How does a small protein get a grip on a helical surface where charged side chains alternate with small, nonpolar ones? Charged groups are costly to pull out of water, and small side chains offer little to hold. That is the problem posed by our target, a MarR family DNA-binding transcriptional regulator from Actinomycetota.

Here is the target sequence: MTGDRDERALIAEWRDILAVHARTACEIDRALHRYGLGASDFEVLDVLAGGDAEDGCTFRVQELADRVHLSQSALSRLVARLEKEGLVDRGICSEDRRGVRVAITADGRARYDEARPSHRAVLERMLPKGALVKS

And here is the starting minibinder, 86 residues long: SEELERYVDFALRVVSEIYDGPEEILERLESEIRAAGEEFLASGTMESAARFRRKVMAIAREAGDYAAKQLRHLEPLFEMLAEELQ

Folding the sequences together gives this model.
């Protein structure tokens, strides 16, 4: 055995962080259900709304999948659902002839703006700020 | 009722997010979750919630070969459901 008490405390703290992350995602789902959004739906909209179109495009599907921590297949299904609801559009950027890109629509931005205060309130309540970390 | 229906929706979303195989298989898995959800919603008891949980967990394992990481979101979901039914 290592015998180091700091090591055991460190691992326990890490496991607490993982638990907080998982419960927070569920609380976000609960809070956003009335807006017709799940936690992953909102995260996609948040990334798209925060990514300015510096080159007239926002994100390739691959880049988006990495940022929201989904497989490409799972993200494609999620994007298809959001597209059916009119919240995002898929298209091809002029600079990337091969890649499919995803952009938020005006309706998607409106839904995002409506849900964002509830999402942030869950984060404010759930994320460690001294309750889970020593002062 | 309406508040309990969201737990079926959450389970469907989680399974869709962890699944990485052919779409026709996912459609079958989603159909099985919906059927188990209908049984749960008809009674809304702790016992029916436990049966629903067992079915969803079995389906989620079939859907995702990995996945302590992906499956961990289902445990908090069912803790929240149990809180709601208490």
């Amino acid at each position: 055995m290592t015998g180091d008490r700091d090591e055991r405390a460190l691992i326990a703290e890490w496991r607490d962080i993982l638990a907080v992350h998982a419960r927070t995602a569920c609380e976000i789902d609960r809070a956003l259900h009335r807006y017709g959004l799940g936690a992953s739906d909102f995260e996609v909209l948040d990334v798209l709304a925060g990514g300015d179109a510096e080159d007239g495009c926002t994100f390739r599907v691959q880049e988006l999948a990495d940022r929201v921590h989904l497989s490409q297949s799972a993200l494609s299904r999620l994007v298809a659902r959001l597209e059916k609801e009119g919240l995002v559009d898929r298209g091809i950027c002029s600079e990337d002839r091969r890649g499919v890109r995803v952009a938020i629509t005006a309706d998607g931005r409106a839904r995002y703006d409506e849900a964002r205060p509830s999402h942030r309130a869950v984060l404010e309540r759930m994320l460690p700020k001294g309750a889970l970390v020593k002062s | 009722s309406e508040e309990l229906e969201r737990y079926v929706d959450f389970a469907l979303r989680v399974v869709s997010e962890i699944y990485d195989g052919p779409e026709e298989i996912l459609e079958r898995l989603e159909s099985e979750i919906r059927a188990a959800g209908e049984e749960f919603l008809a009674s809304g008891t702790m016992e029916s919630a436990a049966r629903f949980r067992r079915k969803v967990m079995a389906i989620a394992r079939e859907a995702g070969d990995y996945a302590a990481k992906q499956l961990r979101h289902l445990e908090p979901l069912f803790e929240m459901l149990a809180e709601e039914l208490q």

All the structures and binding effects here come from a computer model, not from measurement. Each candidate is made by editing the current lead, the best binder so far, and is compared with it.

We begin with tyrosine 19 to histidine, in a loop, and leucine 26 to phenylalanine, in helix 2. The starting design cannot be placed reliably on the target, so we can't say what either residue touches. The candidate ranks lower. Its placement is also uncertain, leaving no contacts to explain why.

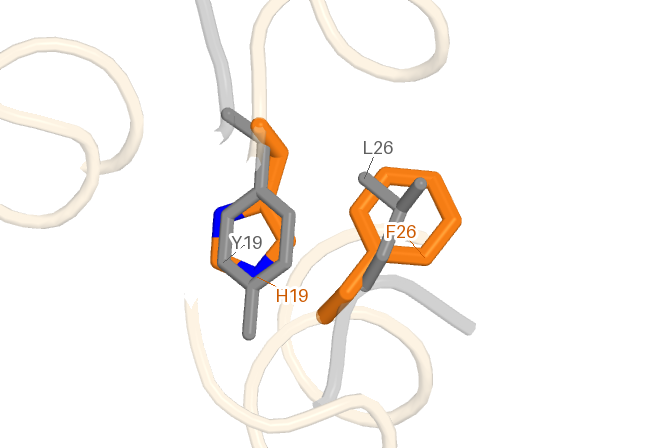
Tyrosine 19 to histidine and leucine 26 to phenylalanine, with the old binder laid onto the new pose; old side chains are gray, new ones orange and target residues blue, though none is near enough to appear here. Throughout, dashed lines are the polar contacts of just the one model drawn; the text follows the consensus of the predictions, so the two can differ.

Next come tyrosine 19 to methionine and, in helix 4, glutamate 79 to tyrosine, again with no known contacts beforehand. Predicted binding is weaker. No dependable pose emerges, and either edit could be responsible.

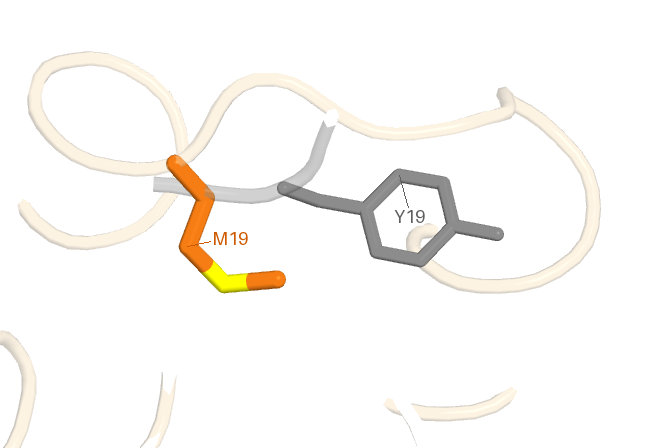
Tyrosine 19 to methionine, with the old binder laid onto the new pose and no target residue within drawing range.

What about tyrosine 19 to phenylalanine alone, which simply removes a hydroxyl? The ranking is essentially unchanged. The hydroxyl appears dispensable, although the binder still has no settled position.

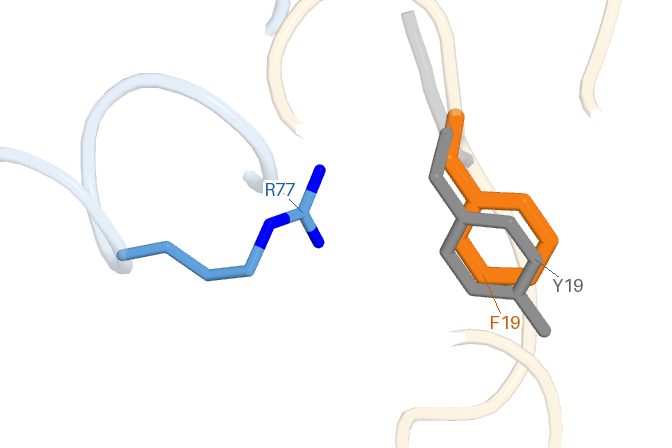
Tyrosine 19 to phenylalanine, with the target's Arg77.

Now take arginine 6 to aspartate, in helix 1, with tyrosine 19 to aspartate. Neither old residue has an identifiable partner. This more acidic candidate underperforms in silico, and without a trustworthy pose the cause stays open.

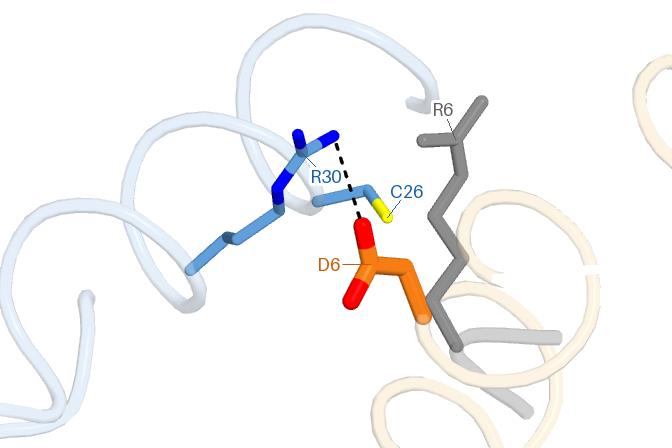
Arginine 6 to aspartate, with the old binder laid onto the new pose, beside the target's Cys26 and Arg30.

Further along helix 1, where contacts are equally unknown, we have arginine 13 to threonine. It ranks lower. The structure is too uncertain to supply a reason, and the starting design remains the current lead.

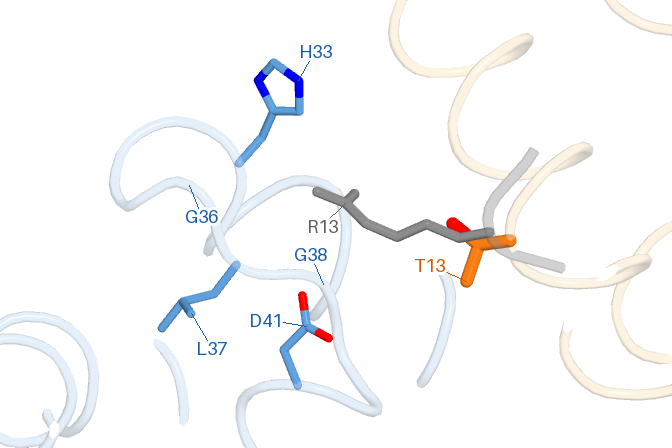
Arginine 13 to threonine, with target residues including His33, Gly38 and Asp41.

The next candidate combines arginine 6 to tryptophan with glutamate 32 to arginine, in helix 2. Once more, the old residues have no established contacts. Predicted binding is stronger, and both edits pass into the current lead.

Now we have a pose to read. The binder's Trp6 lies against the target's Cys26, Asp29, Arg30 and His33, and hydrogen-bonds to that aspartate. An indole plausibly suits this patch because it offers both a broad face and an NH donor. The binder's Arg32 makes no lasting contact, so tryptophan is the likelier contributor, though this candidate doesn't separate the edits.

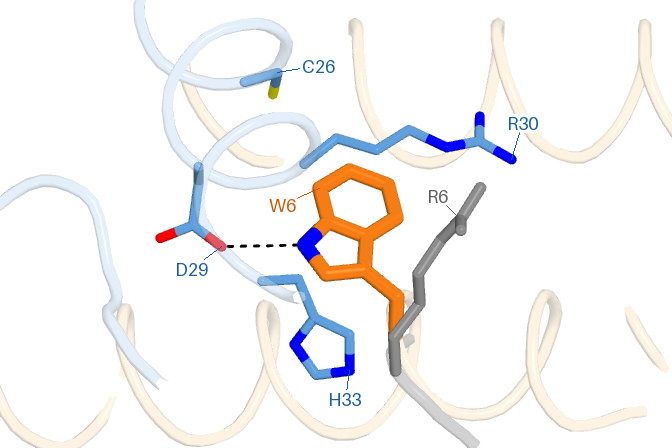
Arginine 6 to tryptophan, with the target's Cys26, Asp29, Arg30 and His33.

Over in helix 4, consider proline 76 to phenylalanine and glutamate 84 to alanine. The proline rests on the target's Ala22, Arg23 and Cys26, while the glutamate forms a salt bridge with its Arg30. The candidate comes out about level, and neither edit is kept.

The new ring touches the target's Ala19, Ala22 and Arg23, and the alanine has no steady partner. The binder's His73 reaches target Ala22, and its Asp9 trades packing for a hydrogen bond at target His33. But the salt bridge goes, as does another between binder Glu83 and target Arg23. Gains and losses may cancel.

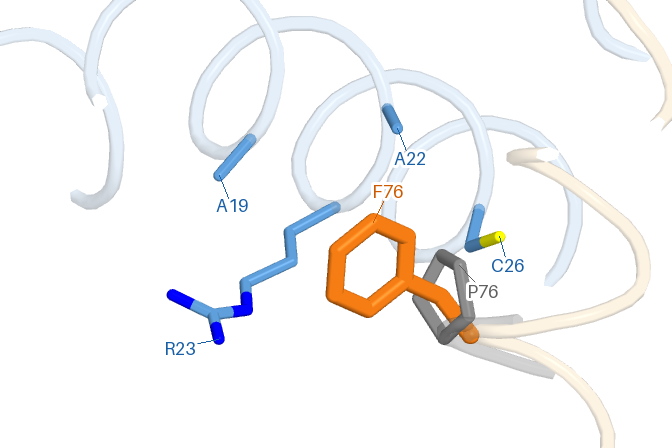
Proline 76 to phenylalanine, with the target's Ala19, Ala22, Arg23 and Cys26.

Then we have tyrosine 7 to phenylalanine, in helix 1, with proline 76 to valine. The tyrosine hydrogen-bonds to the target's Arg30, and the proline sits as before. This candidate outperforms the current lead in silico by a wide margin, and replaces it.

The binder's Phe7 now packs against target Arg30, and its Val76 against target Arg23 and Cys26. Valine may steady the helix by restoring the backbone NH that proline lacks, while phenylalanine may be cheaper to bury than tyrosine. We can't divide the credit. The binder's Asp9 and His73 gain the same contacts as in the previous candidate, so those alone are unlikely to explain the jump.

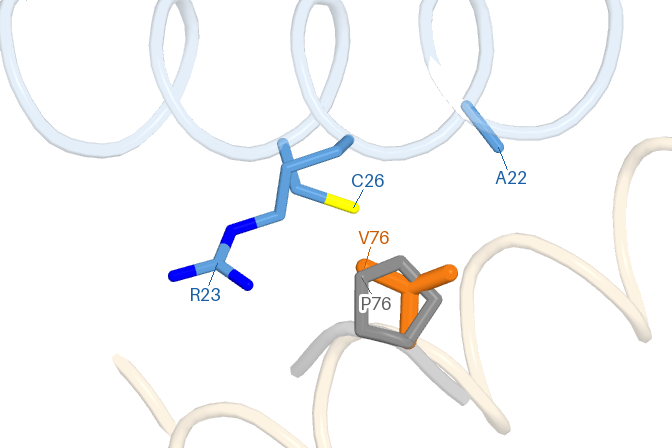
Proline 76 to valine, with the target's Ala22, Arg23 and Cys26.

One turn back along helix 4 comes arginine 72 to leucine. The arginine leans on the target's Ala22. The candidate ranks higher and becomes the current lead. Leucine touches both Leu18 and Ala22 of the target, and the binder's Val76 now reaches that alanine too. A nonpolar patch probably prefers a hydrocarbon neighbor to a long, charged one.

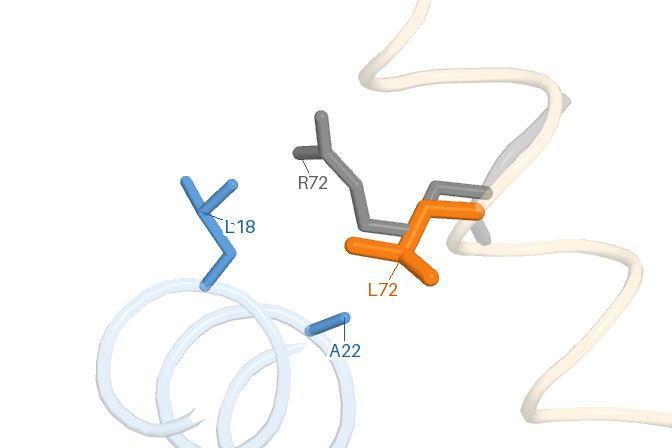
Arginine 72 to leucine, with the target's Leu18 and Ala22.

Back in helix 1, take tryptophan 6 to asparagine with phenylalanine 10 to leucine. Both rings touch the target's Cys26 and Asp29, and the tryptophan also covers its Arg30 and His33. Predicted binding is far weaker.

The asparagine reaches only target His33, with a hydrogen bond, and the leucine meets target Asp29 and His33, so neither covers the cysteine. The binder's Arg13 also switches its salt bridge from target Asp29 to Asp41, approaching the like charge of target Arg81. Losing aromatic surface seems to unsettle this helix's fit.

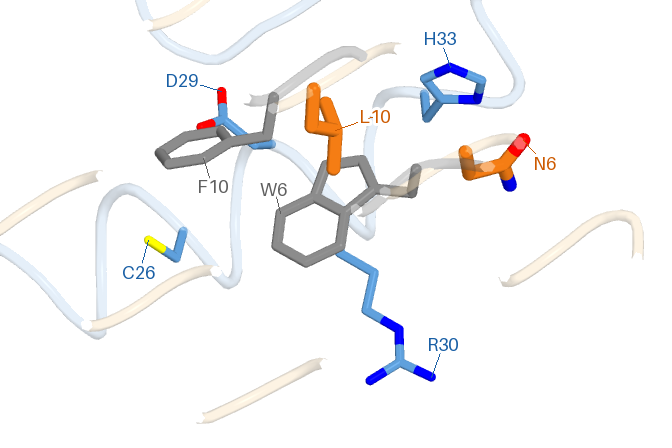
Tryptophan 6 to asparagine and phenylalanine 10 to leucine, with the target's Cys26, Asp29, Arg30 and His33.

Next are aspartate 20 to glutamate, in the loop, and leucine 72 to isoleucine. The aspartate hydrogen-bonds to the target's Ser73, and the leucine contacts its Leu18 and Ala22. The ranking hardly moves, so the current lead stays. On the target, glutamate now rests against Ser71, and isoleucine keeps only Ala22. This suggests that neither the hydrogen bond nor the reach to target Leu18 is essential.

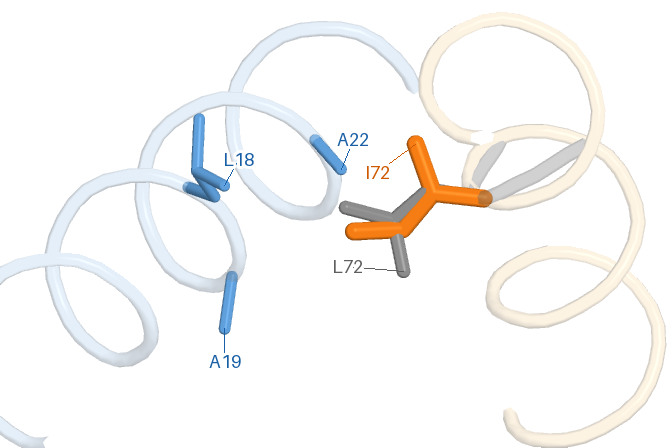
Leucine 72 to isoleucine, with the target's Leu18, Ala19 and Ala22.

What happens with tryptophan 6 to phenylalanine? Recall that the indole spans the target's Cys26, Asp29, Arg30 and His33. The candidate underperforms in silico. The smaller ring loses the cysteine and the hydrogen bond to the aspartate, and the binder's Phe7 comes away from target Arg30. Aromatic character alone apparently falls short.

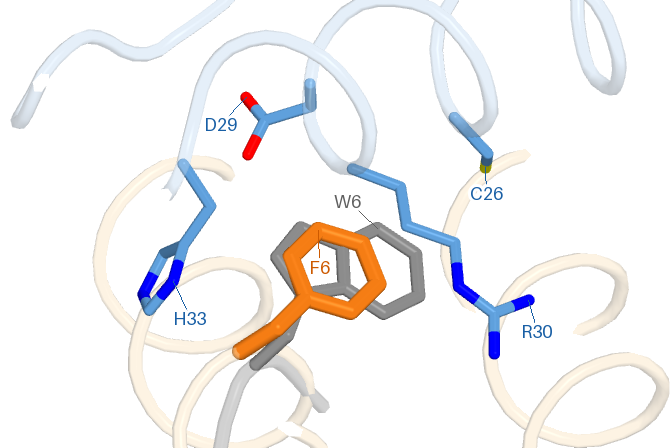
Tryptophan 6 to phenylalanine, with the target's Cys26, Asp29, Arg30 and His33.

Starting from those same indole contacts, we try tryptophan 6 to glutamine. It ranks far lower. Glutamine touches only the target's Arg30 and His33, and the binder's Phe7 again loses its contact. New packing of binder Lys69 on target His21, and binder Met80 on target Glu27, doesn't compensate. Glutamine can donate hydrogen bonds, but it probably lacks the flat surface needed to settle here.

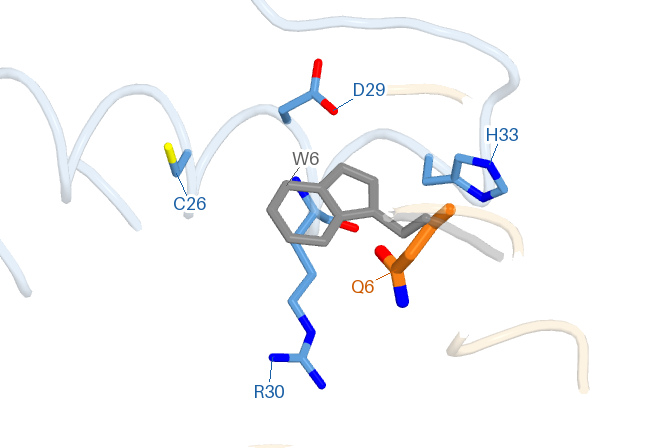
Tryptophan 6 to glutamine, with the target's Cys26, Asp29, Arg30 and His33.

Another candidate pairs tryptophan 6 to phenylalanine with histidine 73 to phenylalanine, in helix 4. The tryptophan occupies its familiar patch, and the histidine touches the target's Ala22. Predicted binding is weaker. The binder's Phe73 adds contact with target His21, but the losses seen before with Phe6 recur and likely dominate.

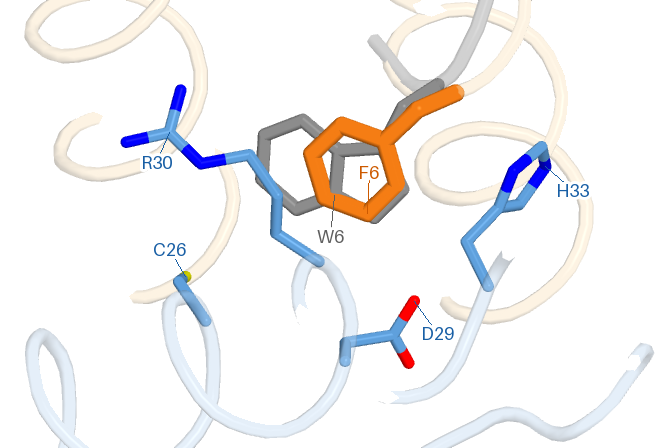
Tryptophan 6 to phenylalanine in the paired candidate, with the target's Cys26, Asp29, Arg30 and His33.

Now consider phenylalanine 10 to tyrosine, where the old ring lies on the target's Cys26 and Asp29. The result is roughly a tie, and the edit is left behind. Tyrosine keeps the same partners, suggesting that the ring does the work and the hydroxyl is merely tolerated.

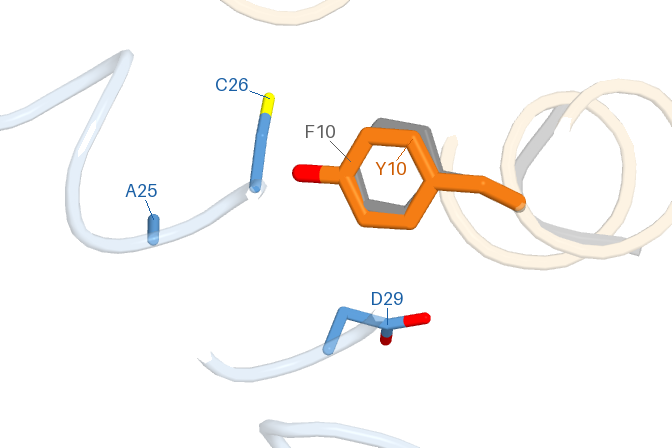
Phenylalanine 10 to tyrosine, with the target's Ala25, Cys26 and Asp29.

In helix 4, take glutamine 70 to leucine with histidine 73 to phenylalanine. The glutamine has no regular target partner, and the histidine touches target Ala22. This candidate ranks higher, and both edits are kept.

The binder's Phe73 spreads over the target's His21, Ala22 and Ala25, and its Asp20 gains a hydrogen bond to target Ser71. A nonpolar ring plausibly fits well over those small alanines. The binder's Leu70 makes no persistent contact, but it could help within the fold, so neither edit gets sole credit.

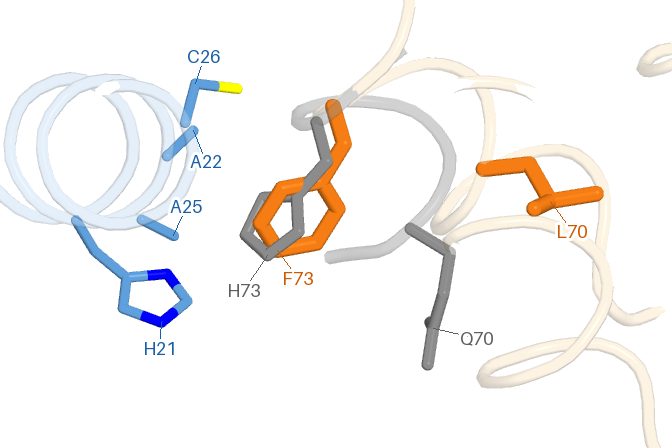
Histidine 73 to phenylalanine and glutamine 70 to leucine, with the target's His21, Ala22, Ala25 and Cys26.

That candidate is the best overall, ranking far higher than the start, with a confidently predicted interface.

Here is its sequence: SEELEWFVDFALRVVSEIYDGPEEILERLESRIRAAGEEFLASGTMESAARFRRKVMAIAREAGDYAAKLLLFLEVLFEMLAEELQ

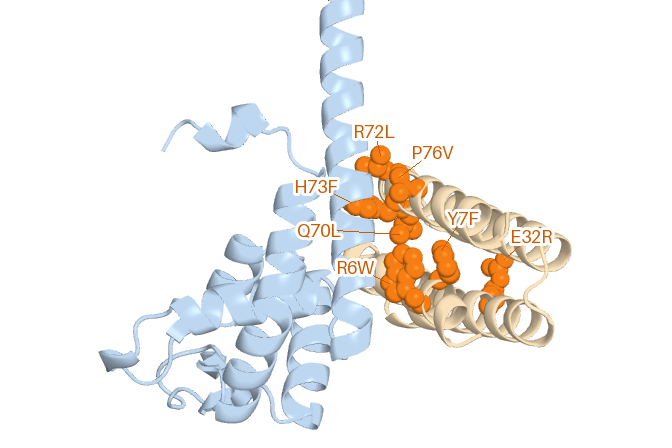
The whole final complex, with the target pale blue, the binder pale orange and side chains that differ from the start as orange spheres.

So what does this target want? The predictions favor nonpolar packing from binder helices 1 and 4, bordered by polar partners. On helix 1, the clearest preference is tryptophan at position 6, covering the target's Cys26 and hydrogen-bonding to its Asp29. Beside it, the favored design has phenylalanine at 7, and either phenylalanine or tyrosine serves at 10. On helix 4, the predictions favor leucine or isoleucine at 72, phenylalanine at 73 and valine at 76, all around target Ala22. Remember that the choices at 7, 73 and 76 rest on paired edits.

At the modelled border, the binder's Arg13, Glu83 and Glu84 pair with the target's Asp29, Arg23 and Arg30, respectively. Its Ser16 hydrogen-bonds to target Arg77, and its Glu17 and Asp20 to target serines. These polar partners look worth keeping, though their separate contributions are unresolved. What the predictions argue against is arginine at binder position 72 and, above all, a smaller replacement for the tryptophan at 6, especially a polar one without a ring.